# Substitutions in a minibinder against an Erysipelothrix phage protein of the HK97 gp10 family

Target sequence (possibly a single domain): MLKETVFIEAPLEEAWDRFELEFAKLFKCSPKKMLHREMKAKVKTMNGREIELKQRVIIHDRYKHFAFISENPKENVTTHYEFFEDKDGTFISSYDEKSKGEMVYRLPFVKQKVRKQLKGRLQQIKFMIETEKGA

Starting binder: SVYSLLKENLSIDEFIKKINKELEKGPSREISEVAVKFYERVKGKVTKKQRKQFRKIFRILFAWEARNGPANQ

Predicted structure:
């Protein structure tokens, strides 16, 4: 399982609340009602085909852990975000779990690609949280 | 390519204009990488207005990644 971590220059509760609000917008519900909320989205595959993806929040553990599963005909992917308090800010770690296991991550070039994707994901979140007033 | 924006001698406002034009064509990981790298280069020099503009850009990229990342591994 490949995991990456980013440091957020904000207290835990502020970082979580800002993160939570952005995902509440994505799932089109209030933050309090996200657990088990489902959404369908249309996405394009690498070959240009449009597919329907079903996403559902499966973990909403305030200030600690947020996760959602993305379902498509080929496989399911669960995306995790874990929060850790620090005296100077907040650490956020992210990783994906695939329904068919993690055997593909044994290849070095695949590992590097996945780590780059996770870092980019976390940098987007870092910038969104920290660009709010008071960050 | 979008990566060429990092090699041009662009002002912050010029970059914001060009990156938004690229976003109209559709989000991508390339746009995300370029936006992150440029922002890191200039974040100490951005005004409040420019910071708000970058936040809008990153919100679009965040939403796109959450939906398309899992589908396009």
């Amino acid at each position: 399982m490949l995991k990456e971590t980013v440091f957020i220059e904000a207290p835990l509760e502020e970082a979580w609340d800002r993160f939570e609000l952005e995902f509440a917008k994505l799932f089109k519900c209030s933050p309090k009602k996200m657990l088990h909320r489902e959404m369908k989205a249309k996405v394009k595959t690498m070959n240009g085909r449009e597919i329907e993806l079903k996403q559902r929040v499966i973990i909403h553990d305030r200030y600690k852990h947020f996760a959602f599963i993305s379902e498509n005909p080929k496989e399911n992917v669960t995306t995790h975000y874990e929060f850790f308090e620090d005296k100077d800010g907040t650490f956020i770690s992210s990783y994906d779990e695939k329904s068919k296991g993690e055997m593909v991550y044994r290849l070095p070039f695949v590992k590097q690609k996945v780590r780059k994707q996770l870092k980019g994901r976390l940098q987007q979140i870092k910038f969104m949280i920290e660009t709010e007033k008071g960050a | 390519s979008v990566y060429s924006l990092l090699k041009e001698n662009l002002s912050i406002d010029e970059f914001i204009k060009k990156i938004n034009k690229e976003l109209e064509k559709g989000p991508s990981r390339e746009i995300s990488e370029v936006a992150v790298k440029f922002y890191e280069r200039v974040k100490g020099k951005v005004t409040k207005k420019q910071r708000k503009q970058f936040r809008k850009i990153f919100r679009i990229l965040f939403a796109w990644e959450a939906r398309n990342g899992p589908a396009n591994q």

The binder's third and fourth helices lie against target helices carrying hydrophobic Phe23, Leu26, Ile125, Phe127 and Met128, alongside acidic Glu22 and Glu132. The binder's C-terminal end reaches the target's strands, around Val43 and Asp96.

All structures and effects on binding here come from computation, not experiment. Each step alters the parent, the best design so far. Substituted residues belong to the binder, and their contact partners to the target.

## Step 1

Q: Ser32 hydrogen-bonds to Gln124, Val36 touches Gln123 and Phe127, and Arg67 meets Ala41 and hydrogen-bonds to Leu26's backbone. What does S32Y/V36L/R67F do?

A: It is predicted to diminish binding sharply. Tyr32 rests on Gln124, Leu36 on Phe127, and Phe67 on Leu26 and Gln55. Both hydrogen bonds vanish, as do polar links from binder Glu33 and Ala66, and together these losses may explain the drop.

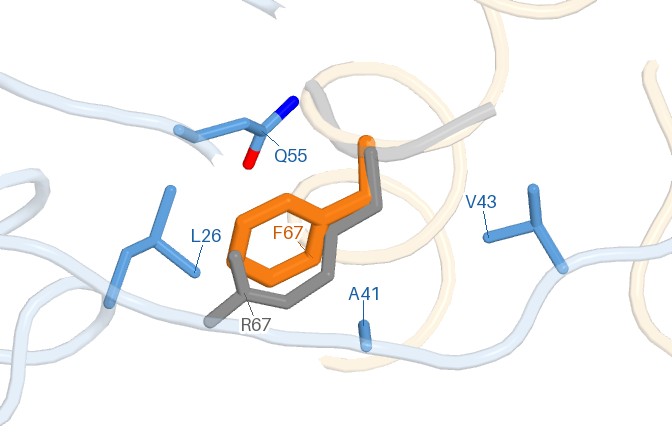
R67F, with the old side chain gray, the new one orange, and target Leu26, Ala41, Val43 and Gln55 blue. These views use one predicted model apiece and draw its polar contacts as dashes; the discussion ignores those that don't recur across predictions.

## Step 2

Q: Arg55 forms salt bridges with Glu22 and Glu132, Leu61 grazes Gln124, and binder Asn72 hydrogen-bonds to Met46's backbone. How does R55K/L61F/N72L fare?

A: The modelled interaction hardly changes, so the parent stays. Lys55 keeps the Glu132 bridge, Phe61 leans on Gln124, and Leu72 touches Thr45 and Met46. Added packing may offset the lost polar bonds.

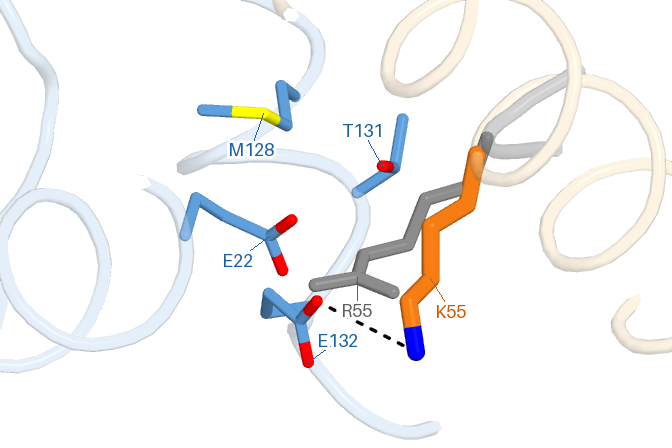
R55K beside target Glu22, Met128, Thr131 and Glu132.

## Step 3

Q: Tyr39, in the third helix, lies against Phe127 and Thr131. What follows from Y39L?

A: It is expected neither to help nor to hurt, and is not kept. Leu39 still reaches Phe127, suggesting that an aliphatic side chain can stand in for the ring.

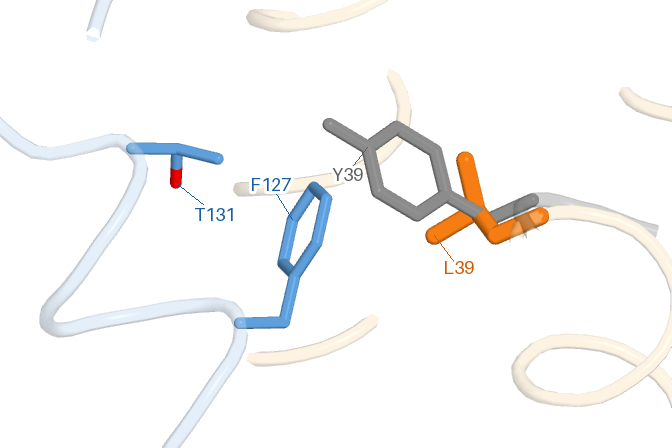
Y39L with target Phe127 and Thr131.

## Step 4

Q: Val36 contacts Gln123 and Phe127, while Asn72, in the binder's tail, engages Thr45 and Met46. What about V36W/N72H?

A: Predicted binding is about the same, and the parent stands. Trp36 keeps valine's partners, while His72 has no lasting contact. Position 36 apparently has room for bulk.

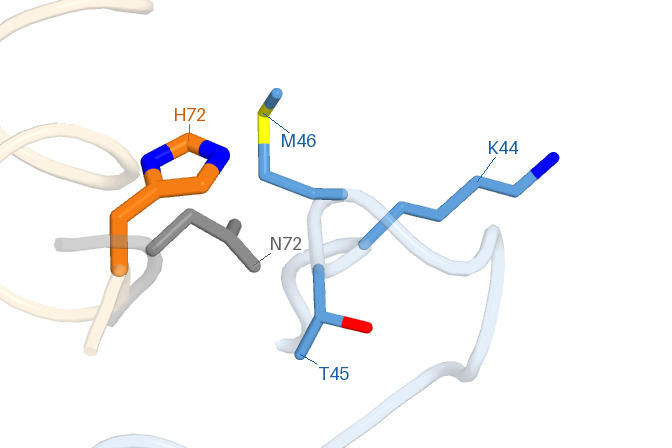
N72H near target Lys44, Thr45 and Met46.

## Step 5

Q: Arg59 pairs with Glu22 but sits near positive Lys25, and Ala63 just reaches Leu26. What is the effect of R59E/A63K?

A: The modelled interaction holds level, and neither substitution is kept. Glu59 touches Met128 but faces negative Glu22, while Lys63 lies along Leu26. The packing may compensate for the lost salt bridge.

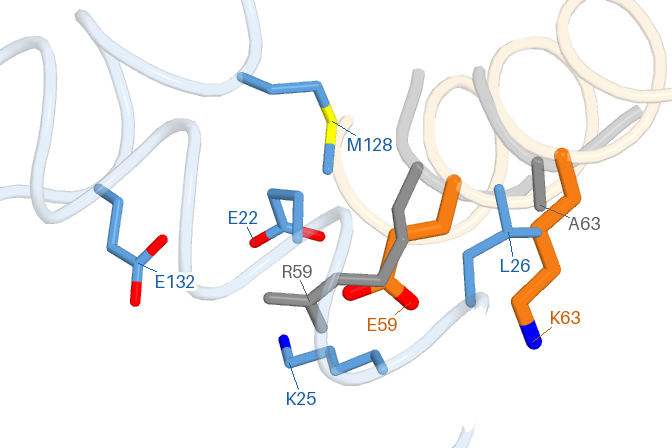
R59E/A63K among target Glu22, Lys25, Leu26 and Met128.

## Step 6

Q: In the fourth helix, Phe58 rests on Phe127, and Phe62 nestles among Glu22, Phe23, Leu26 and Ile125. How does F58R/F62N compare?

A: It is predicted to impair binding severely. The binder cannot be placed reliably, so its new contacts are unknown. Polar side chains probably suit this hydrophobic patch poorly.

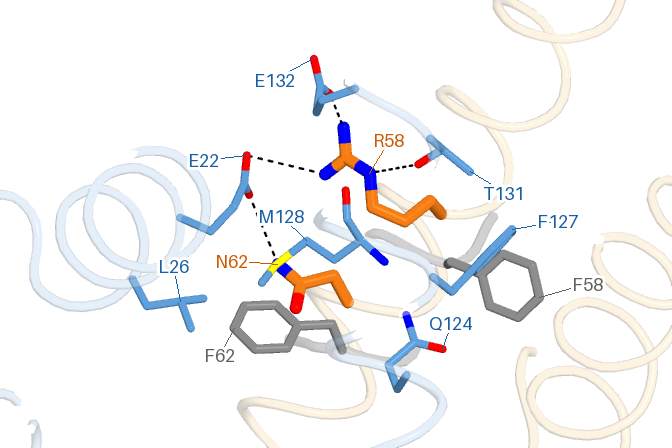
F58R/F62N with target Leu26, Gln124, Phe127 and Met128.

## Step 7

Q: Arg29 touches Gln117, and Glu65 lies against Arg121 and Gln124. What does R29A/E65D change?

A: Little is expected to change, and the parent remains. Ala29 loses steady contact, while Asp65 forms a salt bridge with Arg121. The effects may be small or may cancel.

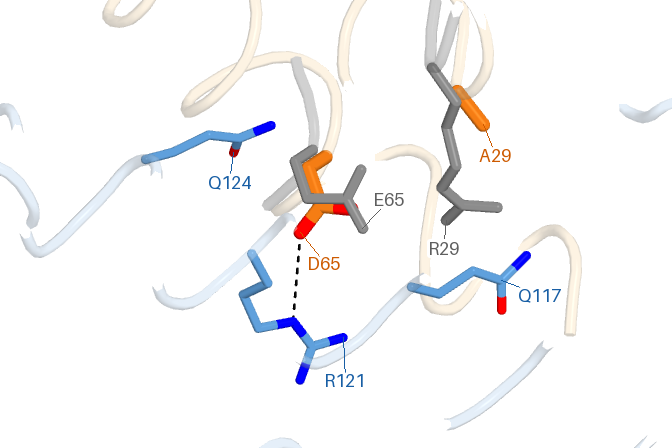
R29A/E65D with target Gln117, Arg121 and Gln124.

## Step 8

Q: Phe62 sits against Glu22, Phe23, Leu26 and Ile125. What happens with F62D alone?

A: The modelled interaction gets far weaker, and no dependable arrangement of the complex emerges. Burying a negative charge among hydrophobic residues, next to Glu22, is probably costly.

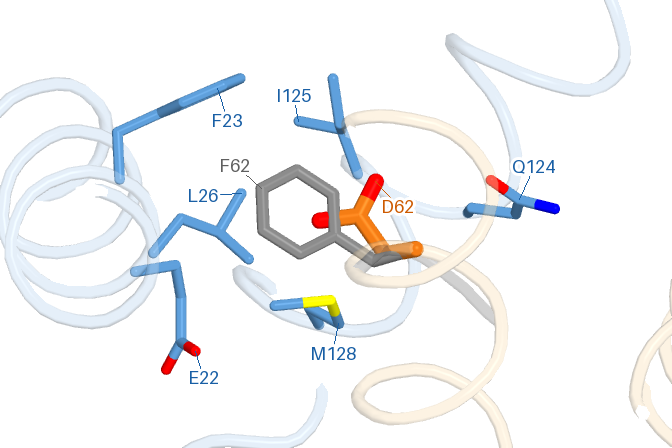
F62D laid onto the parent's pose, with target Glu22, Phe23, Leu26 and Ile125.

## Step 9

Q: Glu33 pairs with Lys116, Phe58 contacts Phe127, and Phe62 covers the patch around Phe23. Where does E33R/F58S/F62I land?

A: Predicted binding roughly matches the parent, which stays. Arg33 only brushes Lys116, Ser58 touches Phe127 and Met128, and Ile62 fits against Phe23, Gln124, Ile125 and Met128. Position 62 seems to need hydrophobicity more than a ring.

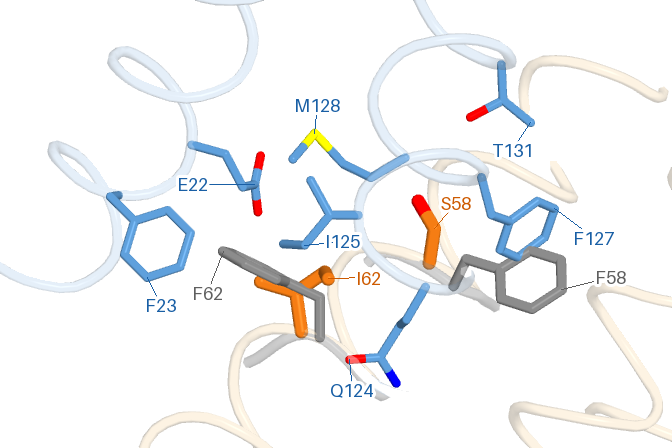
F58S/F62I against target Phe23, Gln124, Ile125, Phe127 and Met128.

## Step 10

Q: Glu40 touches Phe127, Arg51 touches Thr131, and Phe62 meets Glu22, Phe23, Leu26 and Ile125. What comes of E40N/R51K/F62I?

A: It is predicted to improve binding and becomes the parent. Asn40 has no stable partner, Lys51 retains Thr131, and Ile62 contacts Gln124, Ile125 and Met128. Binder Arg55 and Phe58 also reach Met128. The smaller isoleucine may let the helix settle closer, although no substitution is isolated here.

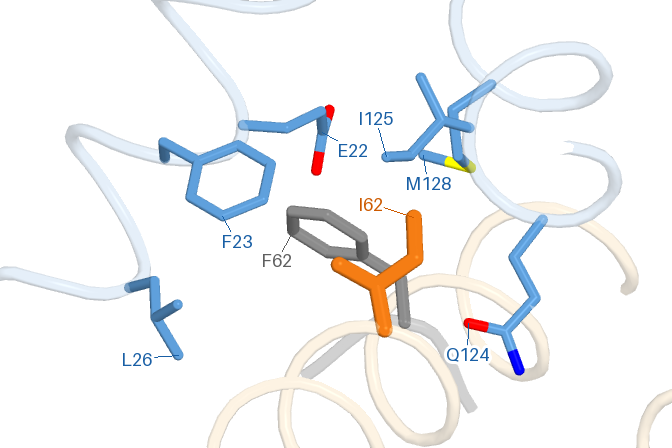
F62I amid target Phe23, Leu26, Gln124, Ile125 and Met128.

## Step 11

Q: Arg29, early in the third helix, leans on Gln117. How does R29V fare?

A: The modelled interaction is essentially unchanged, so arginine stays. Val29 touches Lys116 instead, suggesting that the Gln117 contact contributes little.

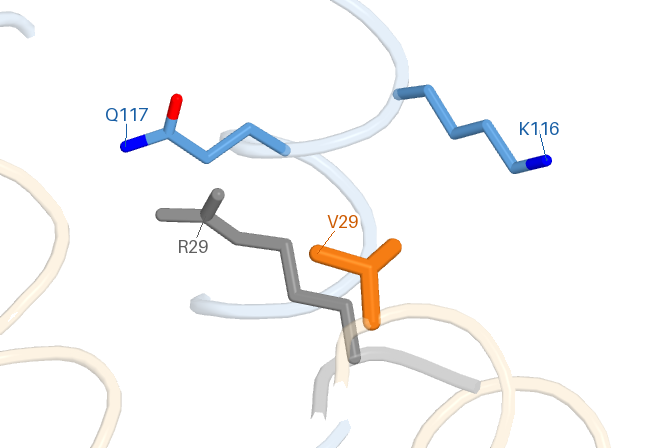
R29V beside target Lys116 and Gln117.

## Step 12

Q: Ala71 ends the fourth helix and touches Val43. What does A71V do?

A: It is predicted to boost binding and is carried forward. Val71 contacts the target's Asn72, though binder Gln73 no longer packs against Lys98. The larger, branched side chain probably fills space against the strands better.

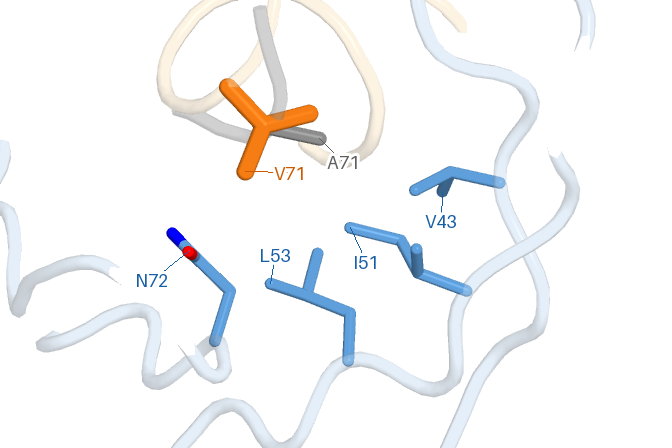
A71V with target Val43, Ile51, Leu53 and Asn72.

## Step 13

Q: Arg59 bridges to Glu22, while Leu61 skims Gln124 and Ala63 skims Leu26. What about R59Q/L61H/A63F?

A: This set is expected to hurt. Gln59 hydrogen-bonds to Glu22 and touches Met128, His61 meets Gln124, and Phe63 covers Lys25 and Leu26. Binder Phe54, Arg55 and Phe58 lose some packing, so added bulk may shift the helix.

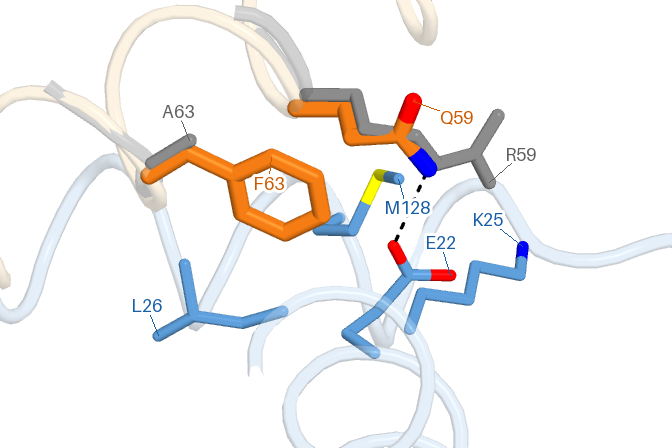
R59Q/A63F near target Glu22, Lys25, Leu26 and Met128.

## Step 14

Q: Arg29 touches Gln117, Arg55 bonds with Glu22, Met128, Thr131 and Glu132, and Gln73 hydrogen-bonds to Asp96, Lys98 and Tyr105. How does R29E/R55K/Q73F compare?

A: The modelled interaction gets weaker. Glu29 makes only glancing contacts, Lys55 bridges to Glu132 but not Glu22, and Phe73 rests on Lys98 and Val114. Since R55K is tolerated in step 2, the tail's lost hydrogen bonds are a plausible but unproven cause.

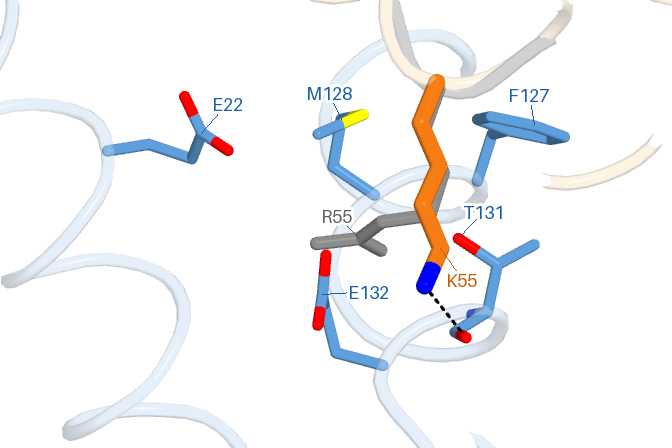
R55K with target Glu22, Phe127, Met128, Thr131 and Glu132.

## Step 15

Q: Ser32 hydrogen-bonds to Gln124, and Arg59 pairs with Glu22 while lying against Lys25. What follows from S32G/R59K?

A: The pair is expected to help, giving a new parent. Gly32 scarcely reaches Gln124. Lys59, still near Lys25, touches Glu22 and Met128 and forms a salt bridge with Glu132. That pairing, extra room at position 32, or both may be responsible.

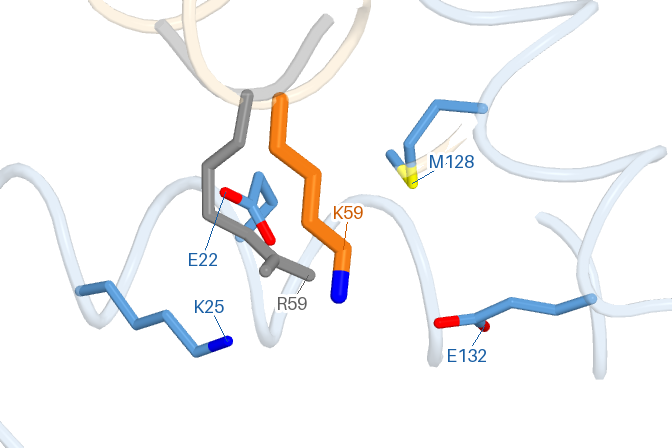
R59K among target Glu22, Lys25, Met128 and Glu132.

## Step 16

Q: Arg29 contacts Gln117, and Ile62 sits among Phe23, Gln124, Ile125 and Met128. What is the effect of R29F/I62F?

A: It is predicted to diminish binding. Phe29 keeps Gln117, while Phe62 trades Gln124 for Glu22. Because position 29 tolerates alanine and valine, a poorer fit of the ring at 62 is the likelier cause, consistent with step 10.

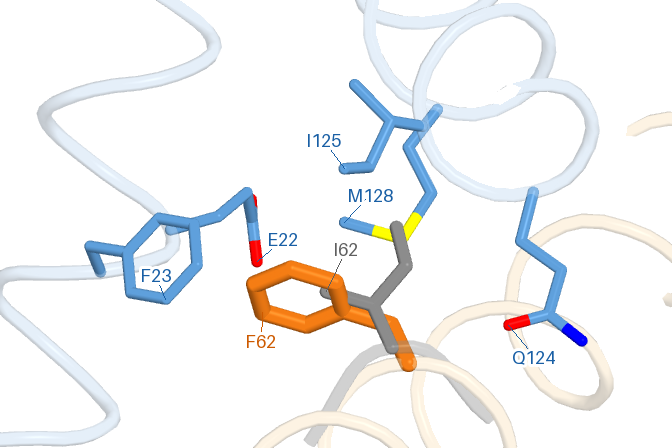
I62F against target Glu22, Phe23, Gln124, Ile125 and Met128.

## Step 17

Q: Val36 now lies against Gln123 and Gln124. What happens with V36S?

A: Predicted binding stays level, and valine is retained. Ser36 touches Phe127 instead. With tryptophan also tolerated, this position seems undemanding.

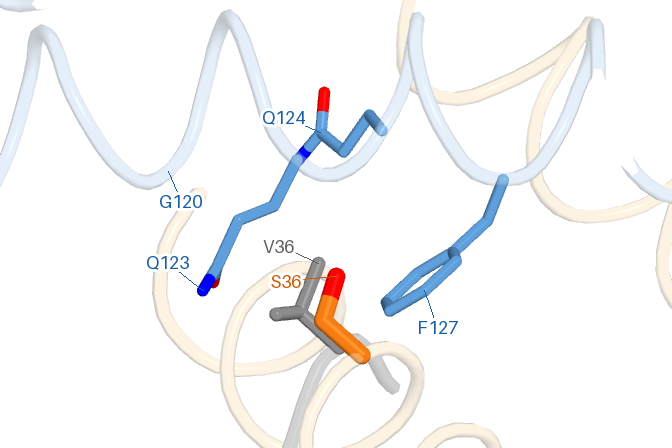
V36S near target Gly120, Gln123, Gln124 and Phe127.

## Step 18

Q: Asn40 now touches Phe127, Lys59 bridges to Glu132, and Pro70 rests on target Ser70 and Val77. How does N40W/K59E/P70T fare?

A: It is predicted to impair binding. Trp40 hydrogen-bonds to Gln123 and touches Lys126, Glu59 pairs with Lys25 but approaches negative Glu22, and Thr70 keeps only Val77. Losing the Glu132 bridge or proline's rigidity may matter, but glutamate at 59 is tolerated in step 5, so the cause is unresolved.

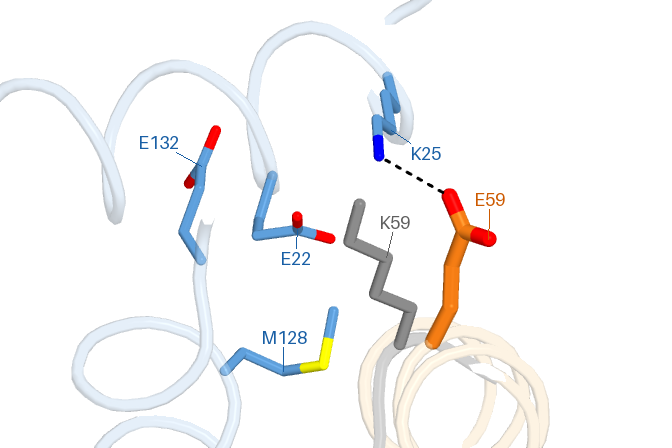
K59E beside target Glu22, Lys25, Met128 and Glu132.

## The best design

The step 15 design carries S32G/E40N/R51K/R59K/F62I/A71V and is predicted to bind far better than the start, with a confidently modelled interface.

Final binder: SVYSLLKENLSIDEFIKKINKELEKGPSREIGEVAVKFYNRVKGKVTKKQKKQFRKIFKILIAWEARNGPVNQ

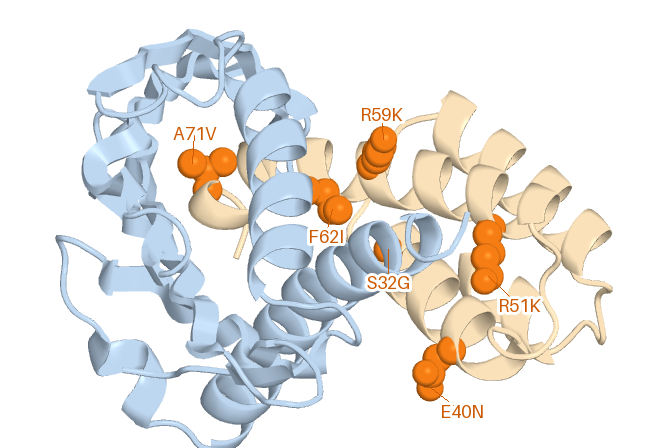
The final complex, with the target pale blue, the binder pale orange, and side chains that differ from the start as orange spheres.

## What this target wants

The predictions favor a hydrophobic side chain at binder position 62, facing target Phe23, Ile125 and Met128. Isoleucine appears preferable to phenylalanine, though that exchange always comes with other substitutions. Binder Phe58 extends the packing to target Phe127, and valine at 71 suits the strands better than alanine.

Around this core, the favored design places positive Arg55 and Lys59 near target Glu22 and Glu132, and keeps the hydrogen bonds of binder Arg67 and Gln73. Binder positions 29, 36 and 39 are more forgiving.

Above all, the predictions argue against aspartate, and probably other polar residues, at 62. They also suggest caution with aromatic rings at binder positions 32, 63, 67 and 73, each of which appears only in a combination with weaker modelled binding.